# Reading the R48 face of ApaG with a nanobody

R48 is the residue to notice first on this face of the target: a strand arginine whose long, positively charged side chain sits among mostly uncharged neighbours. Around it lie hydrophobic residues (V28, V68, I87), small polar ones (S30, T83, S84) and a loop stretch, V68 to Q70. A binder here meets one strong charge, several greasy patches and a scattering of polar groups.

The target is the Co2+/Mg2+ efflux protein ApaG from a Gammaproteobacteria bacterium, and the sequence shown may be one domain of it. The binder is a nanobody, numbered sequentially along its chain. The structures and binding effects in this document are computational predictions, not experimental measurements.

Target sequence: MEASEFIKIDVTTSYIREQSDPVCGRYVFSYSIKIRNDGDERVRLLRRYWHIRDEIGKIQEVNGDGVVGQKPVILPKQTFEYTSAAIISTETGTMRGNYEMEYLSGEKFIAPVDPFLLAIPHVTH

Starting nanobody: EVQLVESGGGLVQPGGSLRLSCAASGFISILDLNSWVRQAPGKGLEWVSYISGLVDTTNYADSVKGRFTISRDNSKNTLYLQMNSLRAEDTASYYCARIDLVRDDFDVWGQGTLVTVSS

A model of the two together, with the target as the first chain:
Amino acid sequence: MEASEFIKIDVTTSYIREQSDPVCGRYVFSYSIKIRNDGDERVRLLRRYWHIRDEIGKIQEVNGDGVVGQKPVILPKQTFEYTSAAIISTETGTMRGNYEMEYLSGEKFIAPVDPFLLAIPHVTH
Amino acid sequence: EVQLVESGGGLVQPGGSLRLSCAASGFISILDLNSWVRQAPGKGLEWVSYISGLVDTTNYADSVKGRFTISRDNSKNTLYLQMNSLRAEDTASYYCARIDLVRDDFDVWGQGTLVTVSS
Repeated sequence: MEASEFIKIDVTTSYIREQSDPVCGRYVFSYSIKIRNDGDERVRLLRRYWHIRDEIGKIQEVNGDGVVGQKPVILPKQTFEYTSAAIISTETGTMRGNYEMEYLSGEKFIAPVDPFLLAIPHVTH
Repeated sequence: EVQLVESGGGLVQPGGSLRLSCAASGFISILDLNSWVRQAPGKGLEWVSYISGLVDTTNYADSVKGRFTISRDNSKNTLYLQMNSLRAEDTASYYCARIDLVRDDFDVWGQGTLVTVSS
């Protein structure tokens, strides 16, 4: 619990219009995650969990090893960044989840990811 | 139904260069990560590099940064890994792999090509 307070997670999302097909109910979003280790010990990202909910209540859950094919080590004061994608059936939805992290000692902890919005933009210039 | 086939491995001296190719039999989607992964003799898999069309970026393991360059040629459905300043610790079987970004999981692997860096 206390270990997760030193792991700071920032999320930025974007609607990917070119890969989406609203007529067929396909809405593609990218999500870019920055994971900053504000603690004094190195950590390794081991597993991820995502809970994705669209506006009609359809749920997708993702459990897996690492992110983007990696189990990155994040040194003290270092930031790891990656981008991935999600597809939902509605114009909006939410994502939340967590990462399972590991200290050099082998001790594990959960770093939660607060809920964030997936939404198409209201206005595009 | 997509197949990946690596080529270009071989024996090379330390400090030398080698270019690996990975031919794909199918369409390379912007939502796929194309990746190189290696396995040294008696060791586990080590991710080397990926290229993303979604955010138009490349990424490298620290052990190869500045020495290896990933690229792709969409007109030939081919992924490349240019390896420079090779070291003995780069000796491994090199695999081309695809990551489906939506599932965030490896879903297609090549057969591998052996690179040996030795005097």

In the starting model, CDR1 of the binder covers target residues Q19 and V28, CDR2 reaches I16, V68 and T83, and CDR3 runs along R48, V68, G69, S84 and I87. This is the first reference. Each variant below is compared with the reference of the moment, and replaces it only where the text says so.

## The V28 and I87 patches

What happens if L31Y in CDR1 is combined with V102L in CDR3? In the reference, binder L31 packs against target Q19 and V28, while binder V102 packs against I87. One swap brings in a larger, partly polar ring; the other lengthens an aliphatic side chain.

The pair is strongly disfavored by the calculation, and the reference stays. Neither new side chain is placed with confidence, so there are no new contacts to read. Extra bulk at one or both positions may fit poorly, but the two swaps cannot be separated here.

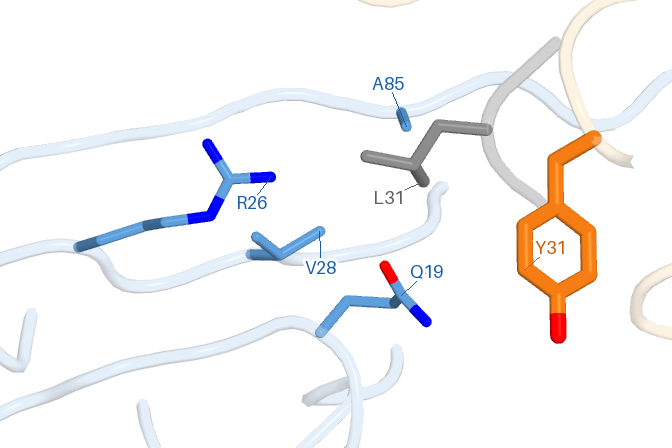
L31Y laid onto the earlier design's pose, with the old side chain in gray, the new one in orange and target residues Q19, R26, V28 and A85 in blue. In every panel, a dashed line is a polar contact in that particular model; a bond that most other predictions lack is treated as absent in the text.

## The T83 and S84 strand

Consider S52N with T57D, both in CDR2. Neither S52 nor T57 holds a steady contact with the target in the reference. Can polar swaps at two idle positions matter?

Computed binding goes up, and this variant becomes the new reference. The N52 side chain now hydrogen-bonds to the backbone of target T83, while D57 still has no steady contact. Asparagine's longer, polar side chain probably helps by reaching that backbone, though the pair was made together and D57 may contribute in a way the contacts do not show.

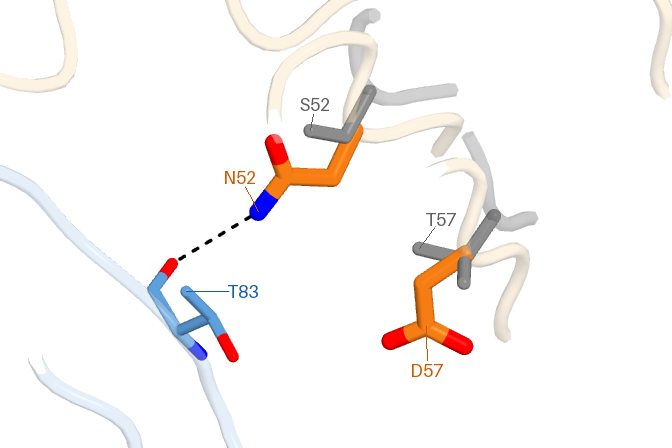
S52N and T57D, shown with target residue T83.

Next, L101G and V102I change two neighbours in CDR3. The backbone of L101 hydrogen-bonds to target S84, and V102 packs on I87. Does this stretch tolerate losing one side chain while its neighbour grows?

The calculation disfavors the pair by a wide margin, so the reference is kept. The model settles on no reliable position for either new residue. Glycine removes a hydrophobic side chain and loosens the backbone, which is a plausible cost where a backbone bond is in use; the share owed to V102I remains unknown.

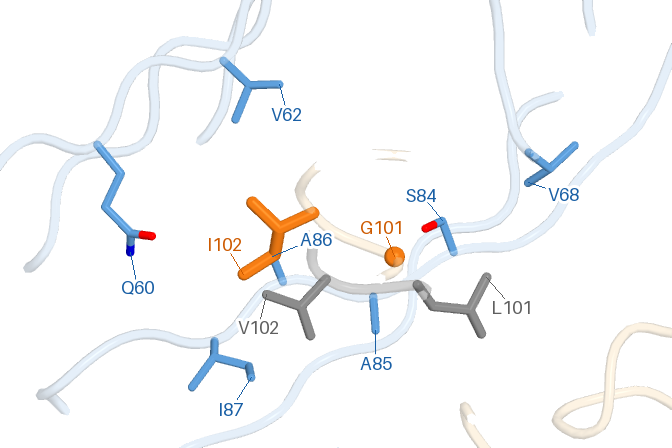
V102I and L101G, shown with target residues Q60, V62, V68, S84, A85, A86 and I87.

## Around R48, from CDR1 and CDR2

Now take L31G together with D104N. Binder L31 packs on V28 in this reference. D104, in CDR3, is much busier: it forms a salt bridge with R48, packs on it, hydrogen-bonds to it through its own backbone, and uses its side chain to bond the backbone of V68. What follows if one residue gives up its side chain and the other its charge?

Computed binding goes down, and the reference does not change. G31 has no steady contact. N104 still packs on R48 and bonds the V68 backbone, and it adds packing on V68 and a hydrogen bond to S84, but the salt bridge and the backbone bond to R48 are gone. L54 in CDR2 also loses its packing on S30. The hydrophobic cover lost at position 31 is a reasonable suspect, but this variant cannot separate the two swaps.

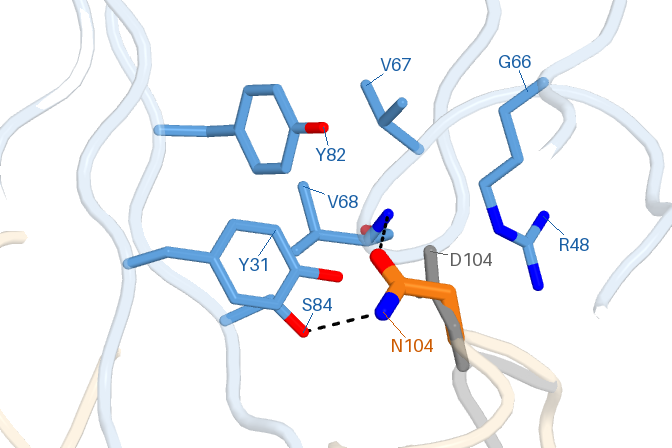
D104N, shown with target residues Y31, R48, G66, V67, V68, Y82 and S84.

Suppose D104N is paired instead with L54F. Binder L54 packs on target I16 and S30, and D104 holds R48 and V68 as before. Phenylalanine is also hydrophobic, but it is larger and flatter than leucine.

This combination is strongly disfavored by the calculation, leaving the reference in place. No dependable position emerges for F54 or N104, so the contacts cannot say what failed. The bulkier ring may not fit beside I16 and S30, but with two swaps at once that is only a possibility.

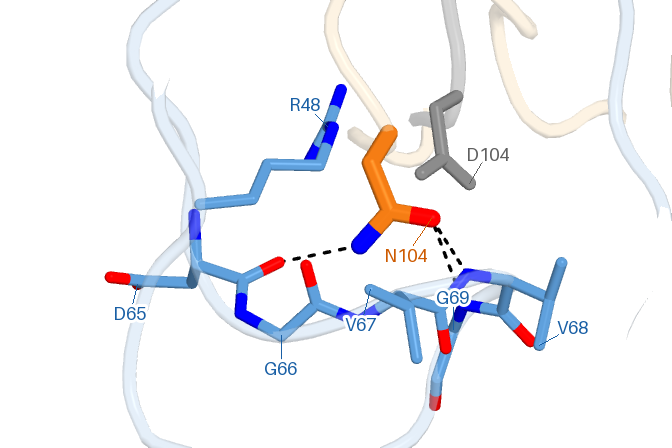
D104N, shown with target residues R48, D65, G66, V67, V68 and G69.

## The V68 to Q70 loop and its neighbour R48

I99W tests a single CDR3 position. Binder I99 packs on V68 of the target loop. Would a much larger aromatic surface cover that loop better?

The swap is disfavored by the calculation, and I99 remains in the reference. W99 does cover more, touching G69 as well as V68. Elsewhere, L54 picks up T83 but lets go of S30. A likely reading is that the bulky ring gains local contact at the expense of the surrounding fit.

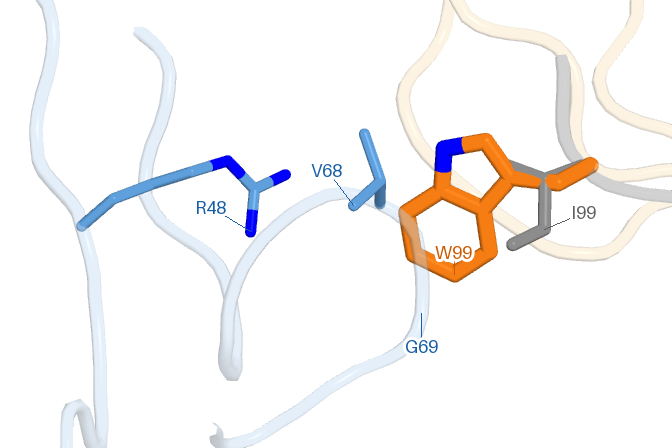
I99W, shown with target residues R48, V68 and G69.

What of Y50F with N59L, both in CDR2? Y50 packs on V68, while N59 only grazes Q70 and F80. Each swap makes its position less polar.

Computed binding falls, and the reference holds. F50 shifts from V68 to G69 and Q70, and L59 comes no closer than a glancing approach to Q70. L54 loses both I16 and S30, gaining S84 instead. The loss of polar groups could have disturbed the packing, but the result belongs to the pair, not to either swap.

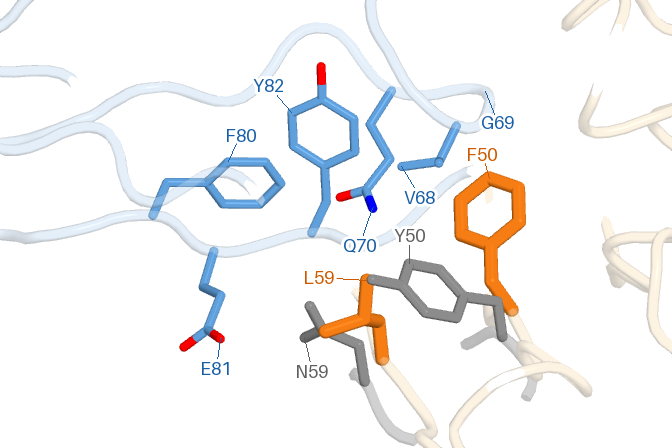
Y50F and N59L, shown with target residues V68, G69, Q70, F80, E81 and Y82.

R103Q asks a different kind of question. R103 in CDR3 hydrogen-bonds to target R48, but through its backbone. If the side chain is not making the contact, does its positive charge matter?

Computed binding is essentially level, and the reference keeps R103. Q103 makes the same backbone hydrogen bond to R48. The likely reason is simple: the swap changes a side chain that has no steady contact and spares the backbone that does.

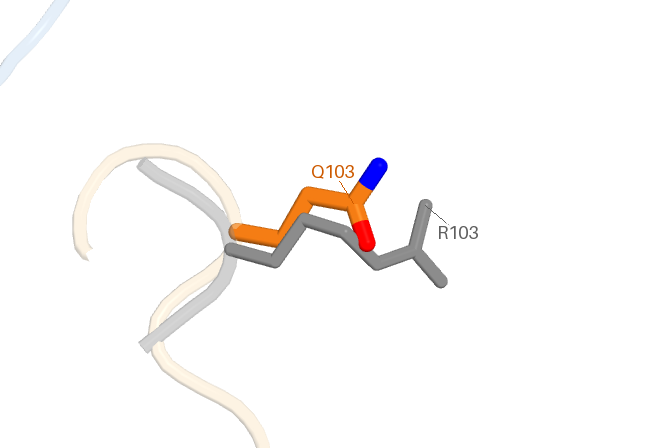
R103Q, with no target residue close enough to be drawn.

## The I16 and S30 side

Y50M and L54W both alter CDR2. In the reference, Y50 packs on V68 and L54 packs on I16 and S30. The first position loses its aromatic ring, while the second gains a large one. Could the two changes compensate?

They are strongly disfavored by the calculation, so neither is carried forward. The new side chains have no trustworthy placement. Tryptophan's size is a natural suspect beside I16 and S30, but the loss of tyrosine at position 50 could matter just as much.

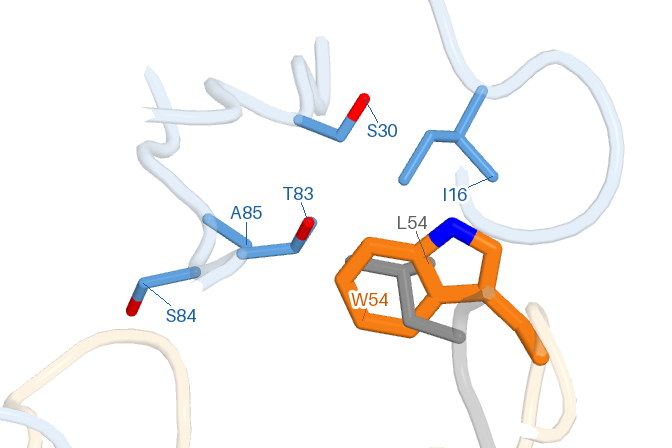
L54W, shown with target residues I16, S30, T83, S84 and A85.

L54F on its own removes that kind of ambiguity. The old leucine has the same partners, I16 and S30, and everything else stays as in the reference. Is the larger ring acceptable without a second swap?

The calculation disfavors it strongly, and L54 stays. F54 has no confidently modelled position, but the outcome now belongs to one swap. The inference is that this site has little room for an aromatic ring, even a hydrophobic one.

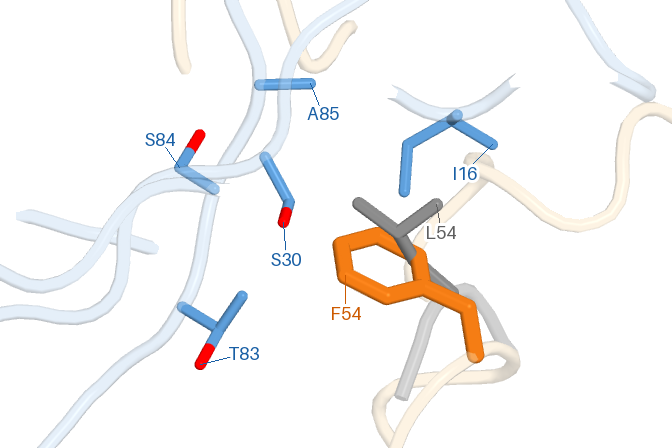
L54F, shown with target residues I16, S30, T83, S84 and A85.

## V68 and R48, one residue at a time

Y50V isolates position 50. Y50 packs on V68, and valine would keep some hydrophobic character while giving up the ring and most of the reach. Is that enough?

Computed binding goes down, and Y50 is retained. V50 makes only slight contact with V68 and Q70, and L54 again loses S30. The small side chain is probably too short to replace the cover that tyrosine gives.

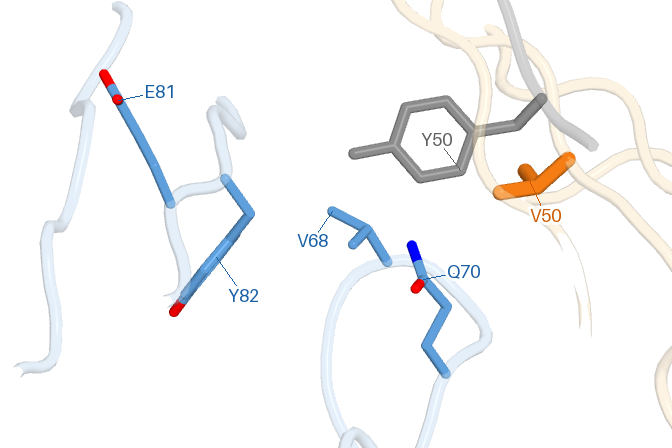
Y50V, shown with target residues V68, Q70, E81 and Y82.

D104G isolates position 104. The aspartate offers the salt bridge and packing to R48, a backbone hydrogen bond to the same residue, and a side-chain bond to the backbone of V68. Glycine has no side chain to offer any of this. What should a reader expect?

The swap is favored by the calculation and becomes the new reference. G104 keeps its backbone hydrogen bond to R48 and nothing else. The contact list does not explain the gain. Perhaps the absence of a side chain gives CDR3 room or freedom to settle better, but that is a guess.

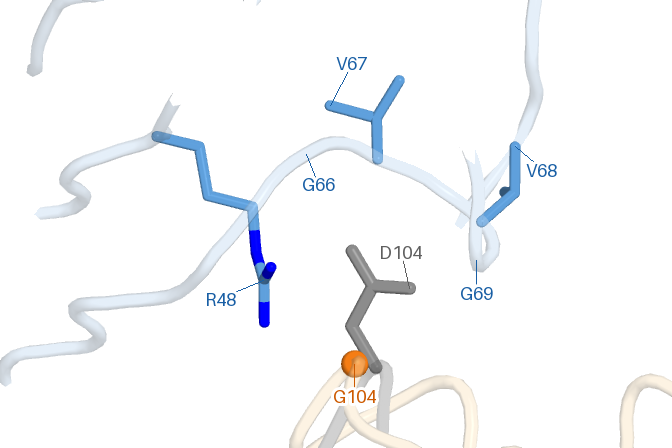
D104G, shown with target residues R48, G66, V67, V68 and G69.

## Q19 and the T83 backbone

S29I changes a CDR1 residue at the edge of the interface. S29 lightly brushes target Q19. Would a larger, hydrophobic side chain turn that into a firmer contact?

It is strongly disfavored by the calculation, and S29 stays in the reference. I29 is not placed reliably, so its contacts are unknown. A greasy, branched side chain is a poor match for the polar Q19, which may be part of the reason.

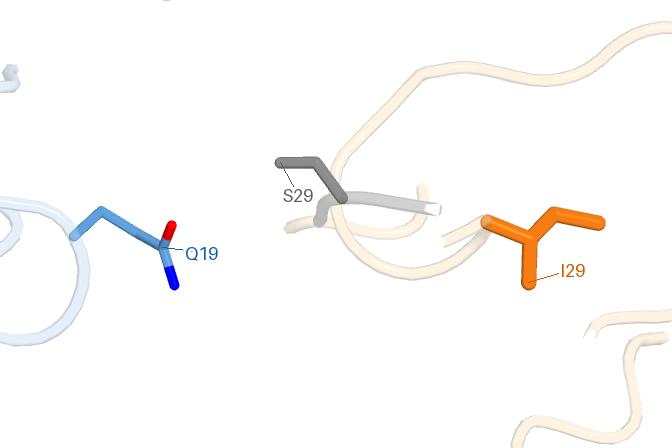
S29I laid onto the earlier design's pose, shown with target residue Q19.

N52H returns to the CDR2 residue whose side chain bonds the backbone of T83. Histidine is also polar, but larger. Can it do the same job with more surface?

Computed binding drops, and N52 is kept. H52 does preserve the hydrogen bond, and it packs on T83 too. However, L101 in CDR3 no longer packs on S84. The bigger ring probably disturbs its surroundings more than the added contact repays.

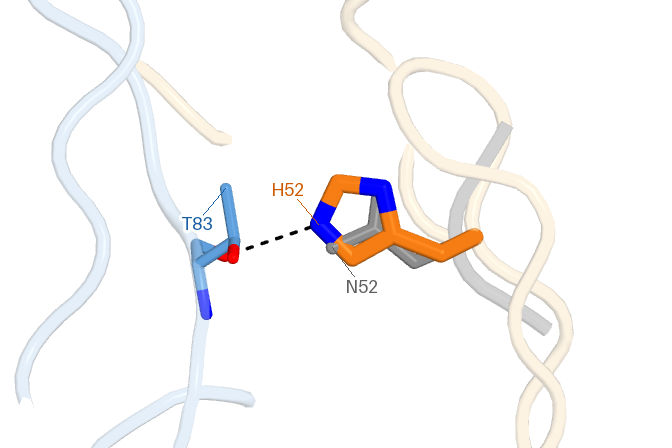
N52H, shown with target residue T83.

## The G69 backbone

With I99Y, the CDR3 residue that packs on V68 becomes an aromatic with a hydroxyl group. Might that polar group find a partner in the loop, and would it pay?

The swap is disfavored by the calculation, and I99 stays. A partner is found all the same: Y99 packs on V68 and G69 and hydrogen-bonds to the G69 backbone. In exchange, two links to R48 disappear, the backbone bond from R103 and the salt bridge from D105. The larger side chain may have shifted CDR3 away from the arginine.

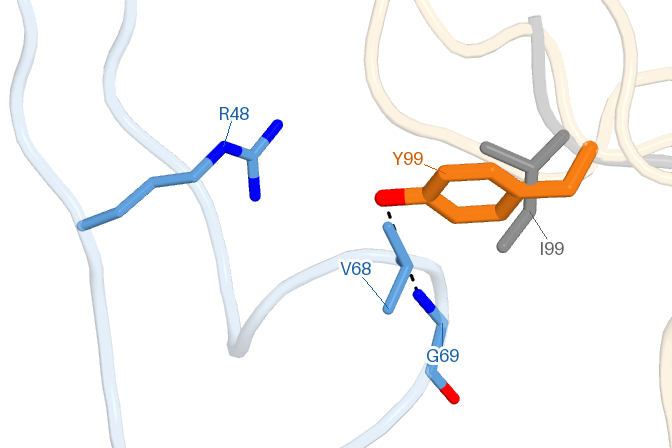
I99Y, shown with target residues R48, V68 and G69.

F106Y makes a smaller change, adding a hydroxyl to a ring already in place. F106, also in CDR3, packs on G69. Does the extra polar group help here?

Computed binding goes up, and Y106 enters the reference. It still packs on G69 and now hydrogen-bonds to that residue's backbone. The likely benefit is a polar contact gained without giving up the ring.

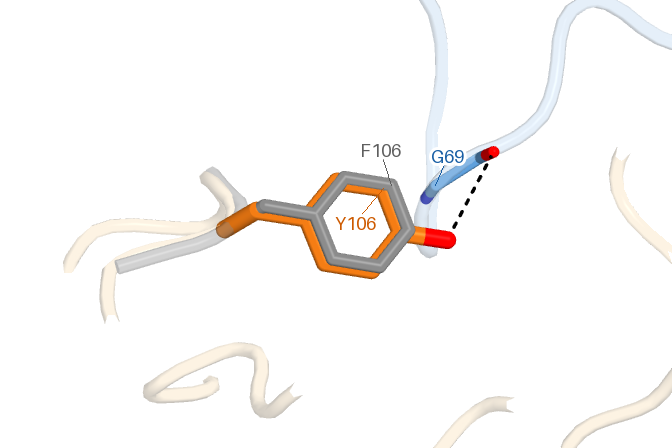
F106Y, shown with target residue G69.

The overall best design is therefore the one carrying S52N, T57D, D104G and F106Y. Its computed binding is far better than the starting design's, though its modelled interface is only moderately confident.

Final nanobody: EVQLVESGGGLVQPGGSLRLSCAASGFISILDLNSWVRQAPGKGLEWVSYINGLVDDTNYADSVKGRFTISRDNSKNTLYLQMNSLRAEDTASYYCARIDLVRGDYDVWGQGTLVTVSS

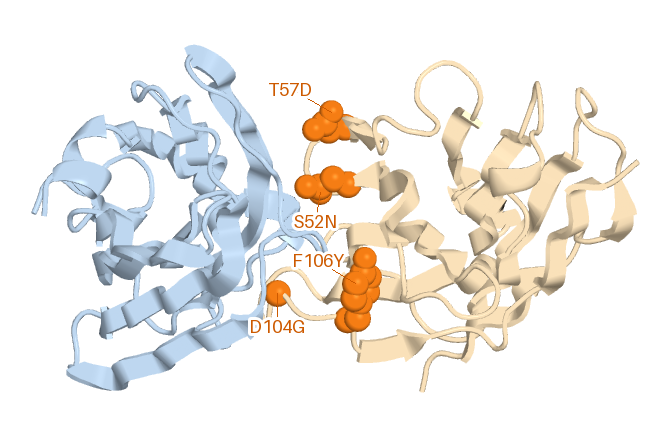
The whole final complex, with the target in pale blue, the binder in pale orange and the side chains that differ from the start as orange spheres.

## What this target wants from a binder

The predictions favor a CDR3 that meets R48 through its backbone, at R103 and G104, with D105 supplying the negative charge in the final model. Position 104 itself does best as glycine; asparagine there was tried only alongside other swaps. The side chain at 103 seems free to vary, at least to glutamine.

Along the V68 to G69 loop, the predictions favor a medium-sized aliphatic residue at 99, since both larger aromatics lower computed binding, and a tyrosine at 106, whose ring and hydroxyl both find G69. Tyrosine is also the best residue tried at 50. Valine alone is worse there, while phenylalanine and methionine were tested only in pairs.

In CDR2, leucine at 54 suits I16 and S30, and aromatic bulk is best avoided: phenylalanine fails by itself in the calculation, and tryptophan does so in company. Asparagine at 52 suits the T83 backbone better than histidine, although its gain over serine arrived together with T57D.

At the edges, the predictions favor keeping a small polar residue at 29, near Q19. Leucine at 31 and 101 and valine at 102 are also best left alone for now, but every change there came with a partner, so their separate roles remain open. The broader lesson is to judge a swap by what the whole interface keeps, because a new contact can cost others nearby.